Client: How does a binder cover a greasy patch while satisfying the charges around its rim? That is the problem at this site on tRNA(adenine(34)) deaminase.

The target sequence is: MDLKDYLENVTIKRSENKRESWDEYFKKIAKIIAERSTCTHRKVGAVIVKDKRILATGYNQPPSGFPHCDEIGCIRDDLGIPSGRNQEICYGLHAEQNALMQAAKFGISTEGATMYVTHKPCSVCARLIINAGIKRVVYIEGYPDPLTDFFFGKCEIEVEGDENR

The starting minibinder is: GRREFIRKFYALFDELEEAAAASGNVEERSRAYAEIIEENEDFGPLLADNAERLRRVRTEDEFYRVMAEIYMAYLERLQ

The predicted pose of the binder on its target:
């Protein structure tokens, strides 16, 4: 018997039918959550997870009880605000903010959790994520944000994601 | 109470995970999930519509849509 040939064949024959990683699973859930957003420009979804348990979800939307942007209209469009300018002029809270506030409303601690989010957090959300005790952030896409990177790096937040250029 | 509701949901989820490990494709996984949910005394009624949709799943996208709805229904009941 040729042991070398056996070991090579066993490795080659090993099934690729493995279950999806939990990171891939929850990234897909975040993408579906994002579809609930009524924003006419960018739909963002977030899921907060600890020990494989979902603690909270969120998508960008106006505060509870306020009309959705697909009903009342986008204030940025109505005022002619250019993309990337005056981002504080918006009815909507970010997906990260809404997920954190859902956890707070339900009285659920996010300490030690991972946040899965469809787009890289802005620096405001990064600071909120840090103060919520979240230790890991996984995002699907996003643009460079040096201040976000600085906060996550200094506060030792584990970060995974692909940046757009 | 609330702690017991959480425990029961994740006991259900443990059963689903075992079925996922035994399933060879998304259709088989989804049918197994539907059966487990339907037979669950605590969550069968709450998730009946989700279980029905799981029986009709043919793609991974459809599967994740139903799962997202299950998570949202669960979280809404925690209020």
């Amino acid at each position: 018997m040729d042991l070398k040939d056996y070991l090579e064949n066993v490795t080659i024959k090993r099934s690729e039918n493995k279950r999806e990683s939990w990171d891939e699973y929850f990234k897909k859930i975040a993408k579906i959550i994002a579809e609930r957003s009524t924003c006419t420009h960018r739909k963002v979804g977030a899921v907060i997870v600890k020990d494989k348990r979902i603690l909270a979800t969120g998508y960008n939307q106006p505060p509870s009880g306020f009309p959705h942007c697909d009903e009342i209209g986008c204030i940025r469009d109505d005022l002619g605000i250019p993309s990337g300018r005056n981002q504080e002029i918006c009815y909507g809270l970010h997906a990260e903010q809404n997920a954190l506030m859902q956890a707070a409303k339900f009285g659920i601690s996010t300490e030690g959790a991972t946040m899965y989010v469809t787009h890289k957090p802005c620096s405001v959300c990064a600071r909120l994520i840090i103060n919520a005790g979240i230790k890991r952030v996984v995002y699907i896409e996003g643009y460079p944000d040096p201040l976000t990177d600085f906060f996550f790096g200094k506060c030792e937040i584990e970060v995974e994601g692909d940046e757009n250029r | 109470g609330r702690r017991e509701f959480i425990r029961k949901f994740y006991a259900l989820f443990d059963e689903l995970e075992e079925a996922a490990a035994a399933s060879g494709n998304v259709e088989e996984r989804s049918r197994a999930y539907a059966e487990i949910i339907e037979e669950n005394e605590d969550f069968g009624p709450l998730l009946a519509d989700n279980a029905e949709r799981l029986r009709r799943v043919r793609t991974e996208d459809e599967f994740y849509r139903v799962m997202a709805e299950i998570y949202m229904a669960y979280l809404e009941r925690l209020q």

Consultant: The binder's fourth helix lies across target Tyr25, Ile29, Ile32 and Ile33, which are bordered by Lys28, Glu35 and Arg36. Its first helix meets target Trp22, Arg53 and Phe106. Every structure and binding change we discuss is computed, not measured.

Client: Binder Ala21 in helix 1 and Asn50 in helix 3 make no lasting contact with the target. So if I introduce Ala21Glu and Asn50Met, does binding go down?

Consultant: No, predicted binding goes up, and this mutant becomes the running best. Glu21 grazes target Arg19, while Met50 stays off the interface. Binder Phe13 eases away from target Trp22, and binder Arg29 comes close to the similarly charged Arg19. Glu21 may offset that positive charge, but the contacts don't clearly explain the gain.

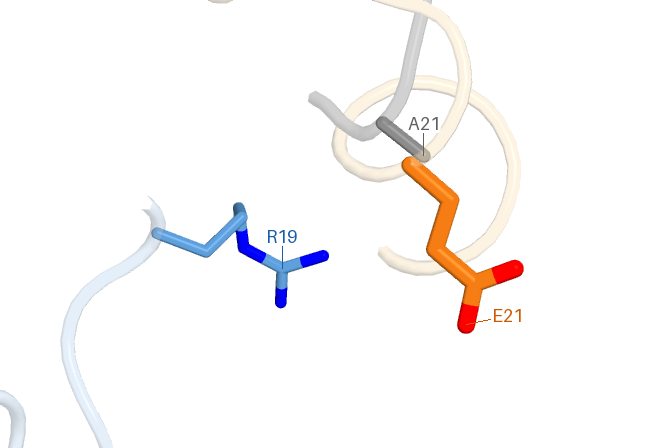
Ala21Glu beside target Arg19, with the old side chain gray, the new one orange and the target blue. Each close-up shows one of several predicted models, with close polar atoms joined by dashes; a bond that most other predictions lack is treated as absent in the text.

Client: Binder Arg2 hydrogen-bonds to the backbone of target Phe106, and Ala68 in helix 4 rests on target Ile29 and Ile32. Arg2Lys with Ala68Leu: keep or toss, binding-wise?

Consultant: Toss; predicted binding worsens greatly, and no reliable bound structure emerges. Leucine may be too large where the helices meet, or lysine may miss the backbone bond.

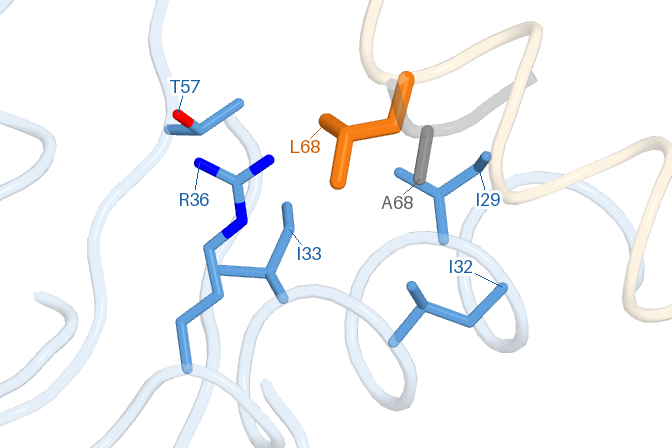
Ala68Leu among target Ile29, Ile32 and Ile33.

Client: In binder helix 1, Tyr10 lies against target Arg53 and hydrogen-bonds to the backbone of Ile54, Phe13 skims target Trp22 and Tyr25, and Ala22 has no regular partner. Do Tyr10Asp, Phe13Met and Ala22Arg strengthen the binder's hold?

Consultant: Yes, they strengthen modelled binding, and all three join the running best. Asp10 gives up the backbone bond but forms a salt bridge with target Arg53, as does binder Asp14. Met13 also leans on that arginine, while Arg22 stays clear of the target. Surrounding Arg53 with carboxylates and a flexible nonpolar chain plausibly helps, though no single mutation can take the credit.

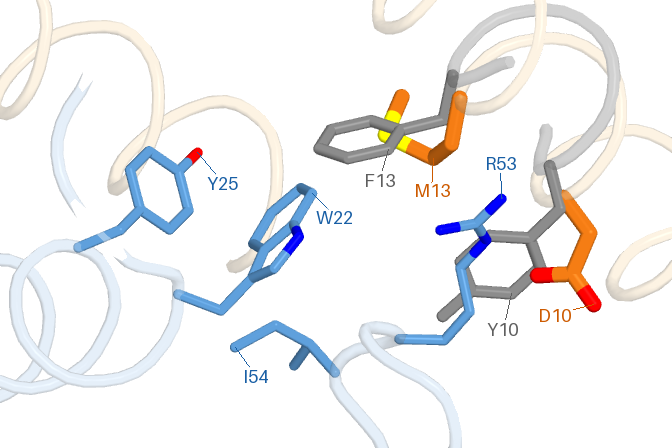
Tyr10Asp and Phe13Met with target Trp22, Tyr25, Arg53 and Ile54.

Client: Binder Asp14 now has that bridge, and Tyr74 in helix 4 brushes target Ile54. True or false: Asp14Glu with Tyr74Ile would boost affinity.

Consultant: False; predicted affinity falls steeply. Neither new residue keeps a steady contact. Binder Leu75 leaves target Ile54, while binder Glu17 settles against target Lys52. Glutamate preserves the charge, but its extra methylene may carry the carboxylate out of position.

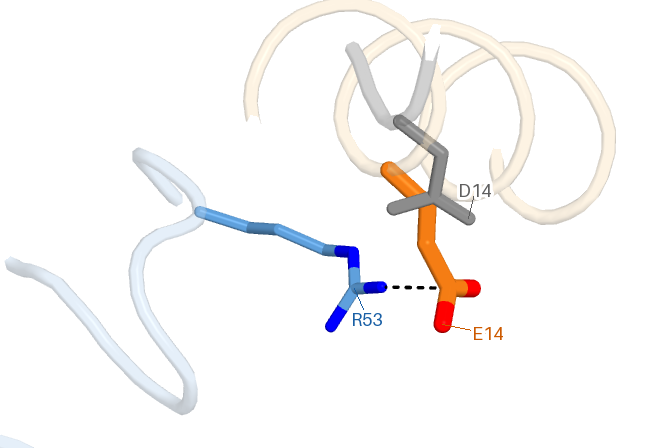
Asp14Glu beside target Arg53.

Client: Binder Arg65 in helix 4 lies on target Ile32 and pairs with Glu35. Does a mutant combining Arg65Lys with the same Asp14Glu lose or gain affinity relative to the running best?

Consultant: It loses a great deal of predicted affinity. Lys65 still meets Ile32, but both mutated positions lose their salt bridges, and binder Ala68 slips off target Ile29. Two large losses sharing Asp14Glu cast suspicion on it without isolating it. Keeping a charge evidently need not keep an ion pair.

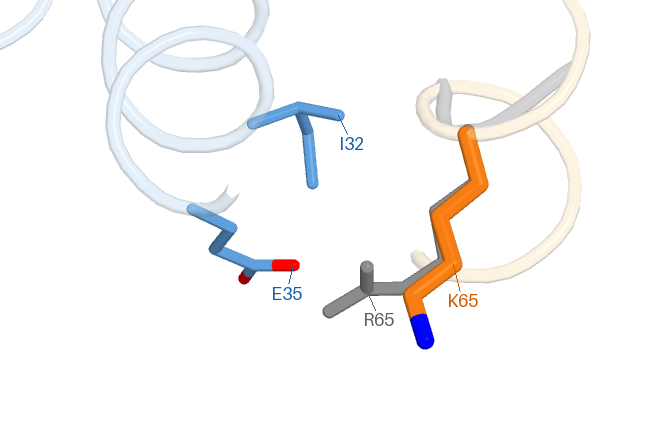
Arg65Lys with target Ile32 and Glu35.

Client: Binder helix 4 also makes glancing contacts: Phe63 with target Tyr25, Met67 with target Tyr25 and Ile29, and Leu78 with target Phe106 and Ile108. Should Phe63His, Met67Phe and Leu78Val together be considered a gain-of-binding mutant?

Consultant: No, it is predicted to lose binding badly, and its placement on the target is uncertain. Such light contacts hardly explain that. These residues may instead support the binder's own fold.

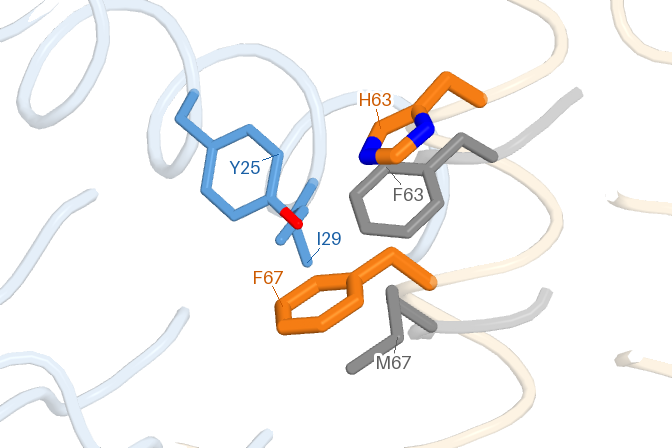
Met67Phe and Phe63His near target Tyr25 and Ile29.

Client: On that helix, Met72 sits against target Ile33 and Arg36, and Leu75 against target Ile54, Ala56 and Thr57. If I introduce Met72Val and Leu75Asp, does binding go down?

Consultant: Yes, computed binding drops sharply, leaving no trustworthy complex. Burying aspartate where leucine sat probably strips water from a charge without compensation. Valine is also shorter than methionine and less comfortable in a helix.

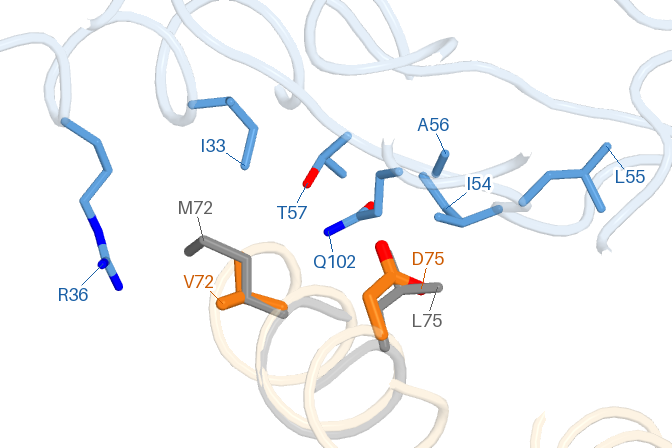
Leu75Asp and Met72Val laid onto the earlier design's pose, near target Ile33, Arg36, Ile54, Ala56 and Thr57.

Client: Binder Glu21 just reaches target Arg19, and binder Phe63 just reaches target Tyr25. Glu21Trp with Phe63Val: keep or toss?

Consultant: Toss; expected binding is far worse, with no dependable docking arrangement. Tryptophan removes a negative charge near Arg19, and valine may leave a cavity within the binder. Both mutants replacing Phe63 fare badly, but neither changes it alone.

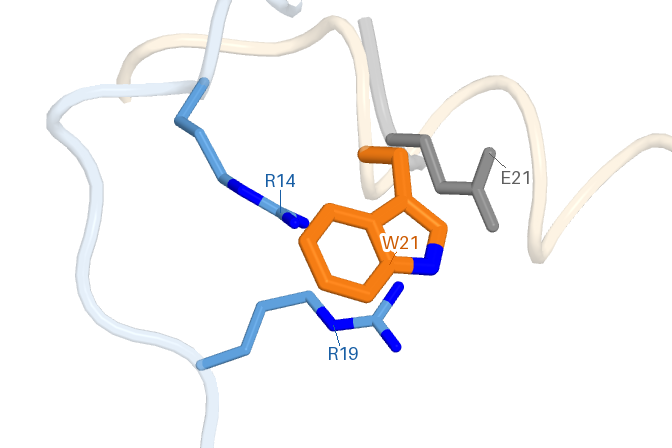
Glu21Trp near target Arg14 and Arg19.

Client: Binder Asp10 and Glu17 both form salt bridges with target Arg53, and Glu17 also rests on target Trp22. Does Asp10Gln with Glu17Val tighten the binder's grip?

Consultant: No, modelled binding gets much weaker. Gln10 still touches Arg53, and Val17 meets target Trp22 and Lys52, but both bridges vanish and binder Met13 loses its contact with Arg53. Packing alone seems a poor substitute for negative charge here.

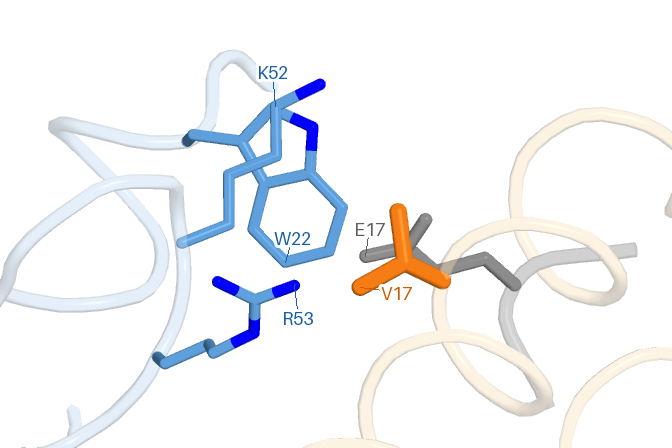
Glu17Val with target Trp22, Lys52 and Arg53.

Client: Binder Arg2 holds target Phe106, and Glu69 in helix 4 pairs with target Arg36. Nearby, binder Tyr71 hydrogen-bonds to target Tyr25 and nestles against it, Ile29 and Ile54. True or false: Arg2Leu, Glu69Trp and Tyr71Ile would raise affinity.

Consultant: False; predicted affinity plunges, and the binder finds no convincing position. The mutations remove the groups behind hydrogen bonds, an ion pair and aromatic packing all at once, so any could be responsible.

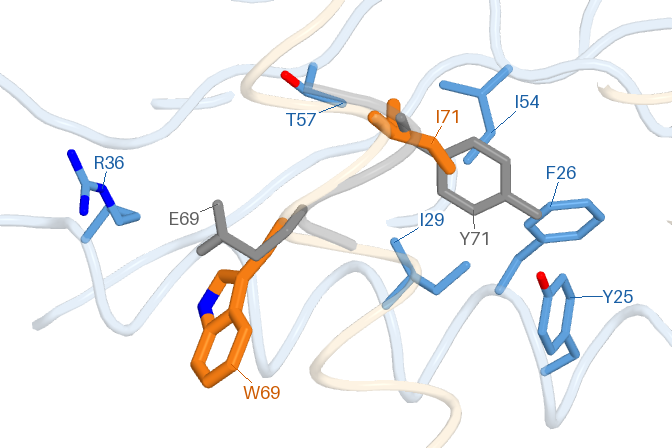
Tyr71Ile and Glu69Trp with target Tyr25, Ile29, Arg36 and Ile54.

Client: Take binder Glu17, on target Trp22 and Arg53, and Tyr71 in that same niche. Does Glu17Tyr with Tyr71Met lose or gain affinity against the running best?

Consultant: It loses heavily in the predictions. Tyr17 keeps Trp22 and hydrogen-bonds to the backbone of target Lys52, but the Arg53 bridge goes, along with binder Met13's contact there. Met71 touches target Tyr25 and Ile54, without the hydrogen bond or Ile29. The new backbone bond apparently cannot repay the lost acid and ring.

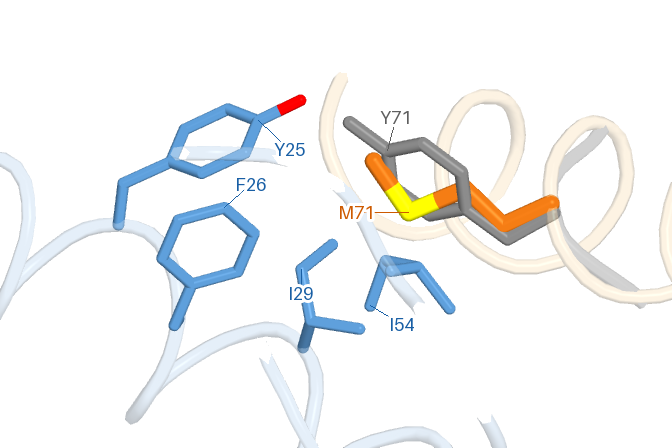
Tyr71Met among target Tyr25, Phe26, Ile29 and Ile54.

Client: Again Glu17 starts on target Trp22 and Arg53, with binder Met72 on target Ile33 and Arg36. Should Glu17Asp with Met72Leu count as a gain-of-binding mutant?

Consultant: Yes, it gains predicted binding and becomes the running best. Both positions keep their partners. Binder Ile6 picks up target Ile108, while binder Asp10 loses its salt bridge and Leu75 leaves target Ile54. The contacts give no clear explanation; perhaps these less flexible side chains do the same jobs at a smaller entropic cost.

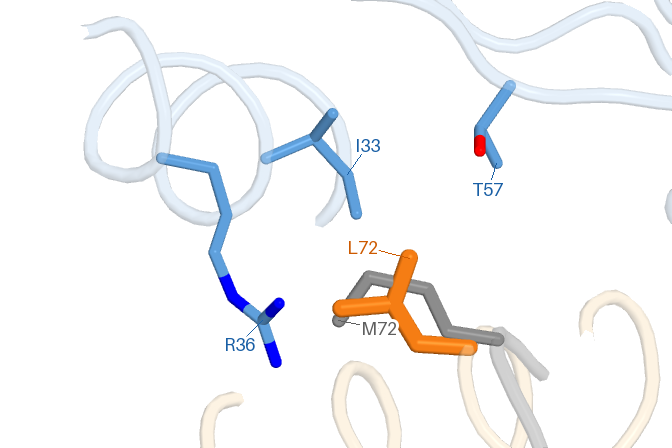
Met72Leu with target Ile33, Arg36 and Thr57.

Client: Binder Asp10 now simply lies against target Arg53, while Asp17 bridges to it and touches target Trp22. If I introduce Asp10Phe and Asp17Glu, does binding go down?

Consultant: Yes, predicted binding drops a long way, with no credible bound geometry. Glu17 serves in earlier running bests, so suspicion leans toward Phe10. Bulk alone is an unlikely reason, since the starting tyrosine fits there, but phenylalanine offers neither its hydroxyl nor aspartate's charge.

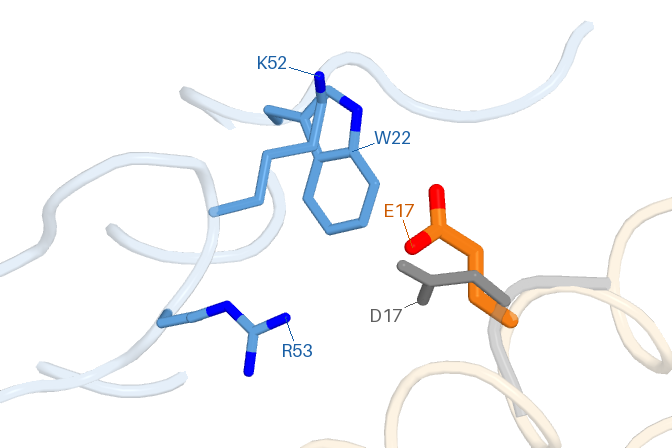
Asp17Glu with target Trp22, Lys52 and Arg53.

Client: Ala20 in binder helix 1 grazes target Arg19, and binder Leu75 covers target Ala56, Thr57 and Phe106. Ala20Ser with Leu75Lys: keep or toss?

Consultant: Toss; computed binding worsens severely, and the complex is too uncertain to read. Mutants with either charge at position 75 fare badly, suggesting it needs a nonpolar side chain, although each carries a second mutation.

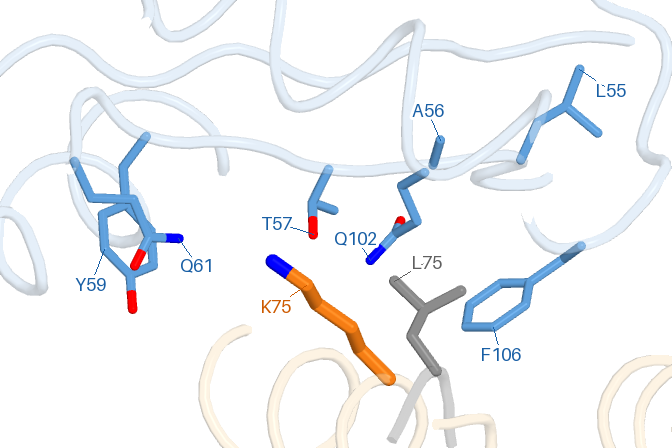
Leu75Lys near target Ala56, Thr57, Gln102 and Phe106.

Client: Binder Ala68 sits on target Ile32, and Tyr71 retains its hydrogen bond and its place among target Tyr25, Ile29 and Ile54. Does Ala68Asp with Tyr71Phe strengthen the hold?

Consultant: No, predicted binding gets far weaker, with no well-defined fit. Phenylalanine loses the hydrogen bond, but so does the Met71 mutant, which still docks. The likelier culprit is aspartate pressed against the target's isoleucines.

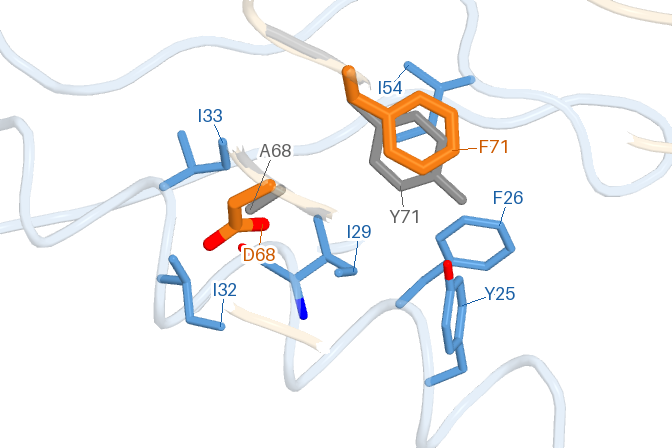
Tyr71Phe and Ala68Asp laid onto the earlier design's pose, near target Tyr25, Ile29, Ile32 and Ile54.

Client: Which design is best overall?

Consultant: The one carrying Tyr10Asp, Phe13Met, Glu17Asp, Ala21Glu, Ala22Arg, Asn50Met and Met72Leu. It is predicted to bind far better than the start, with a confidently modelled interface.

Its sequence is: GRREFIRKFDALMDELDEAAERSGNVEERSRAYAEIIEENEDFGPLLADMAERLRRVRTEDEFYRVMAEIYLAYLERLQ

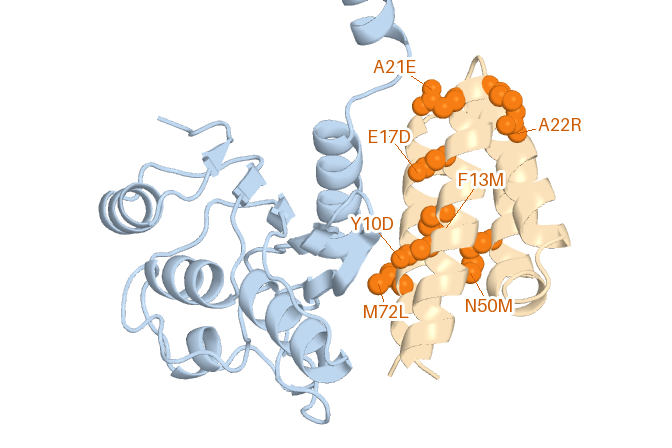
The final complex, with the target pale blue, the binder pale orange and side chains that differ from the start as orange spheres.

Client: What does this target want from a binder?

Consultant: The predictions favor a closely fitted, mostly nonpolar face on binder helix 4: small Ala68 against target Ile32, Tyr71 offering ring and hydroxyl to target Tyr25, and leucines at 72 and 75. Binder Tyr64 extends that face, while Glu60, Arg65 and Glu69 pair with target Lys28, Glu35 and Arg36 respectively. Binder Arg2, Leu78 and Gln79 gather around target Phe106.

On helix 1, they favor short acids at 10, 14 and 17, with Met13, around target Arg53. They disfavor removing those acids, putting charge at 68 or 75, enlarging 68, or replacing Tyr71 or Phe63. Even swaps that preserve charge deserve caution at 14 and 65. Because every mutant combines mutations, each preference for a single position remains an inference.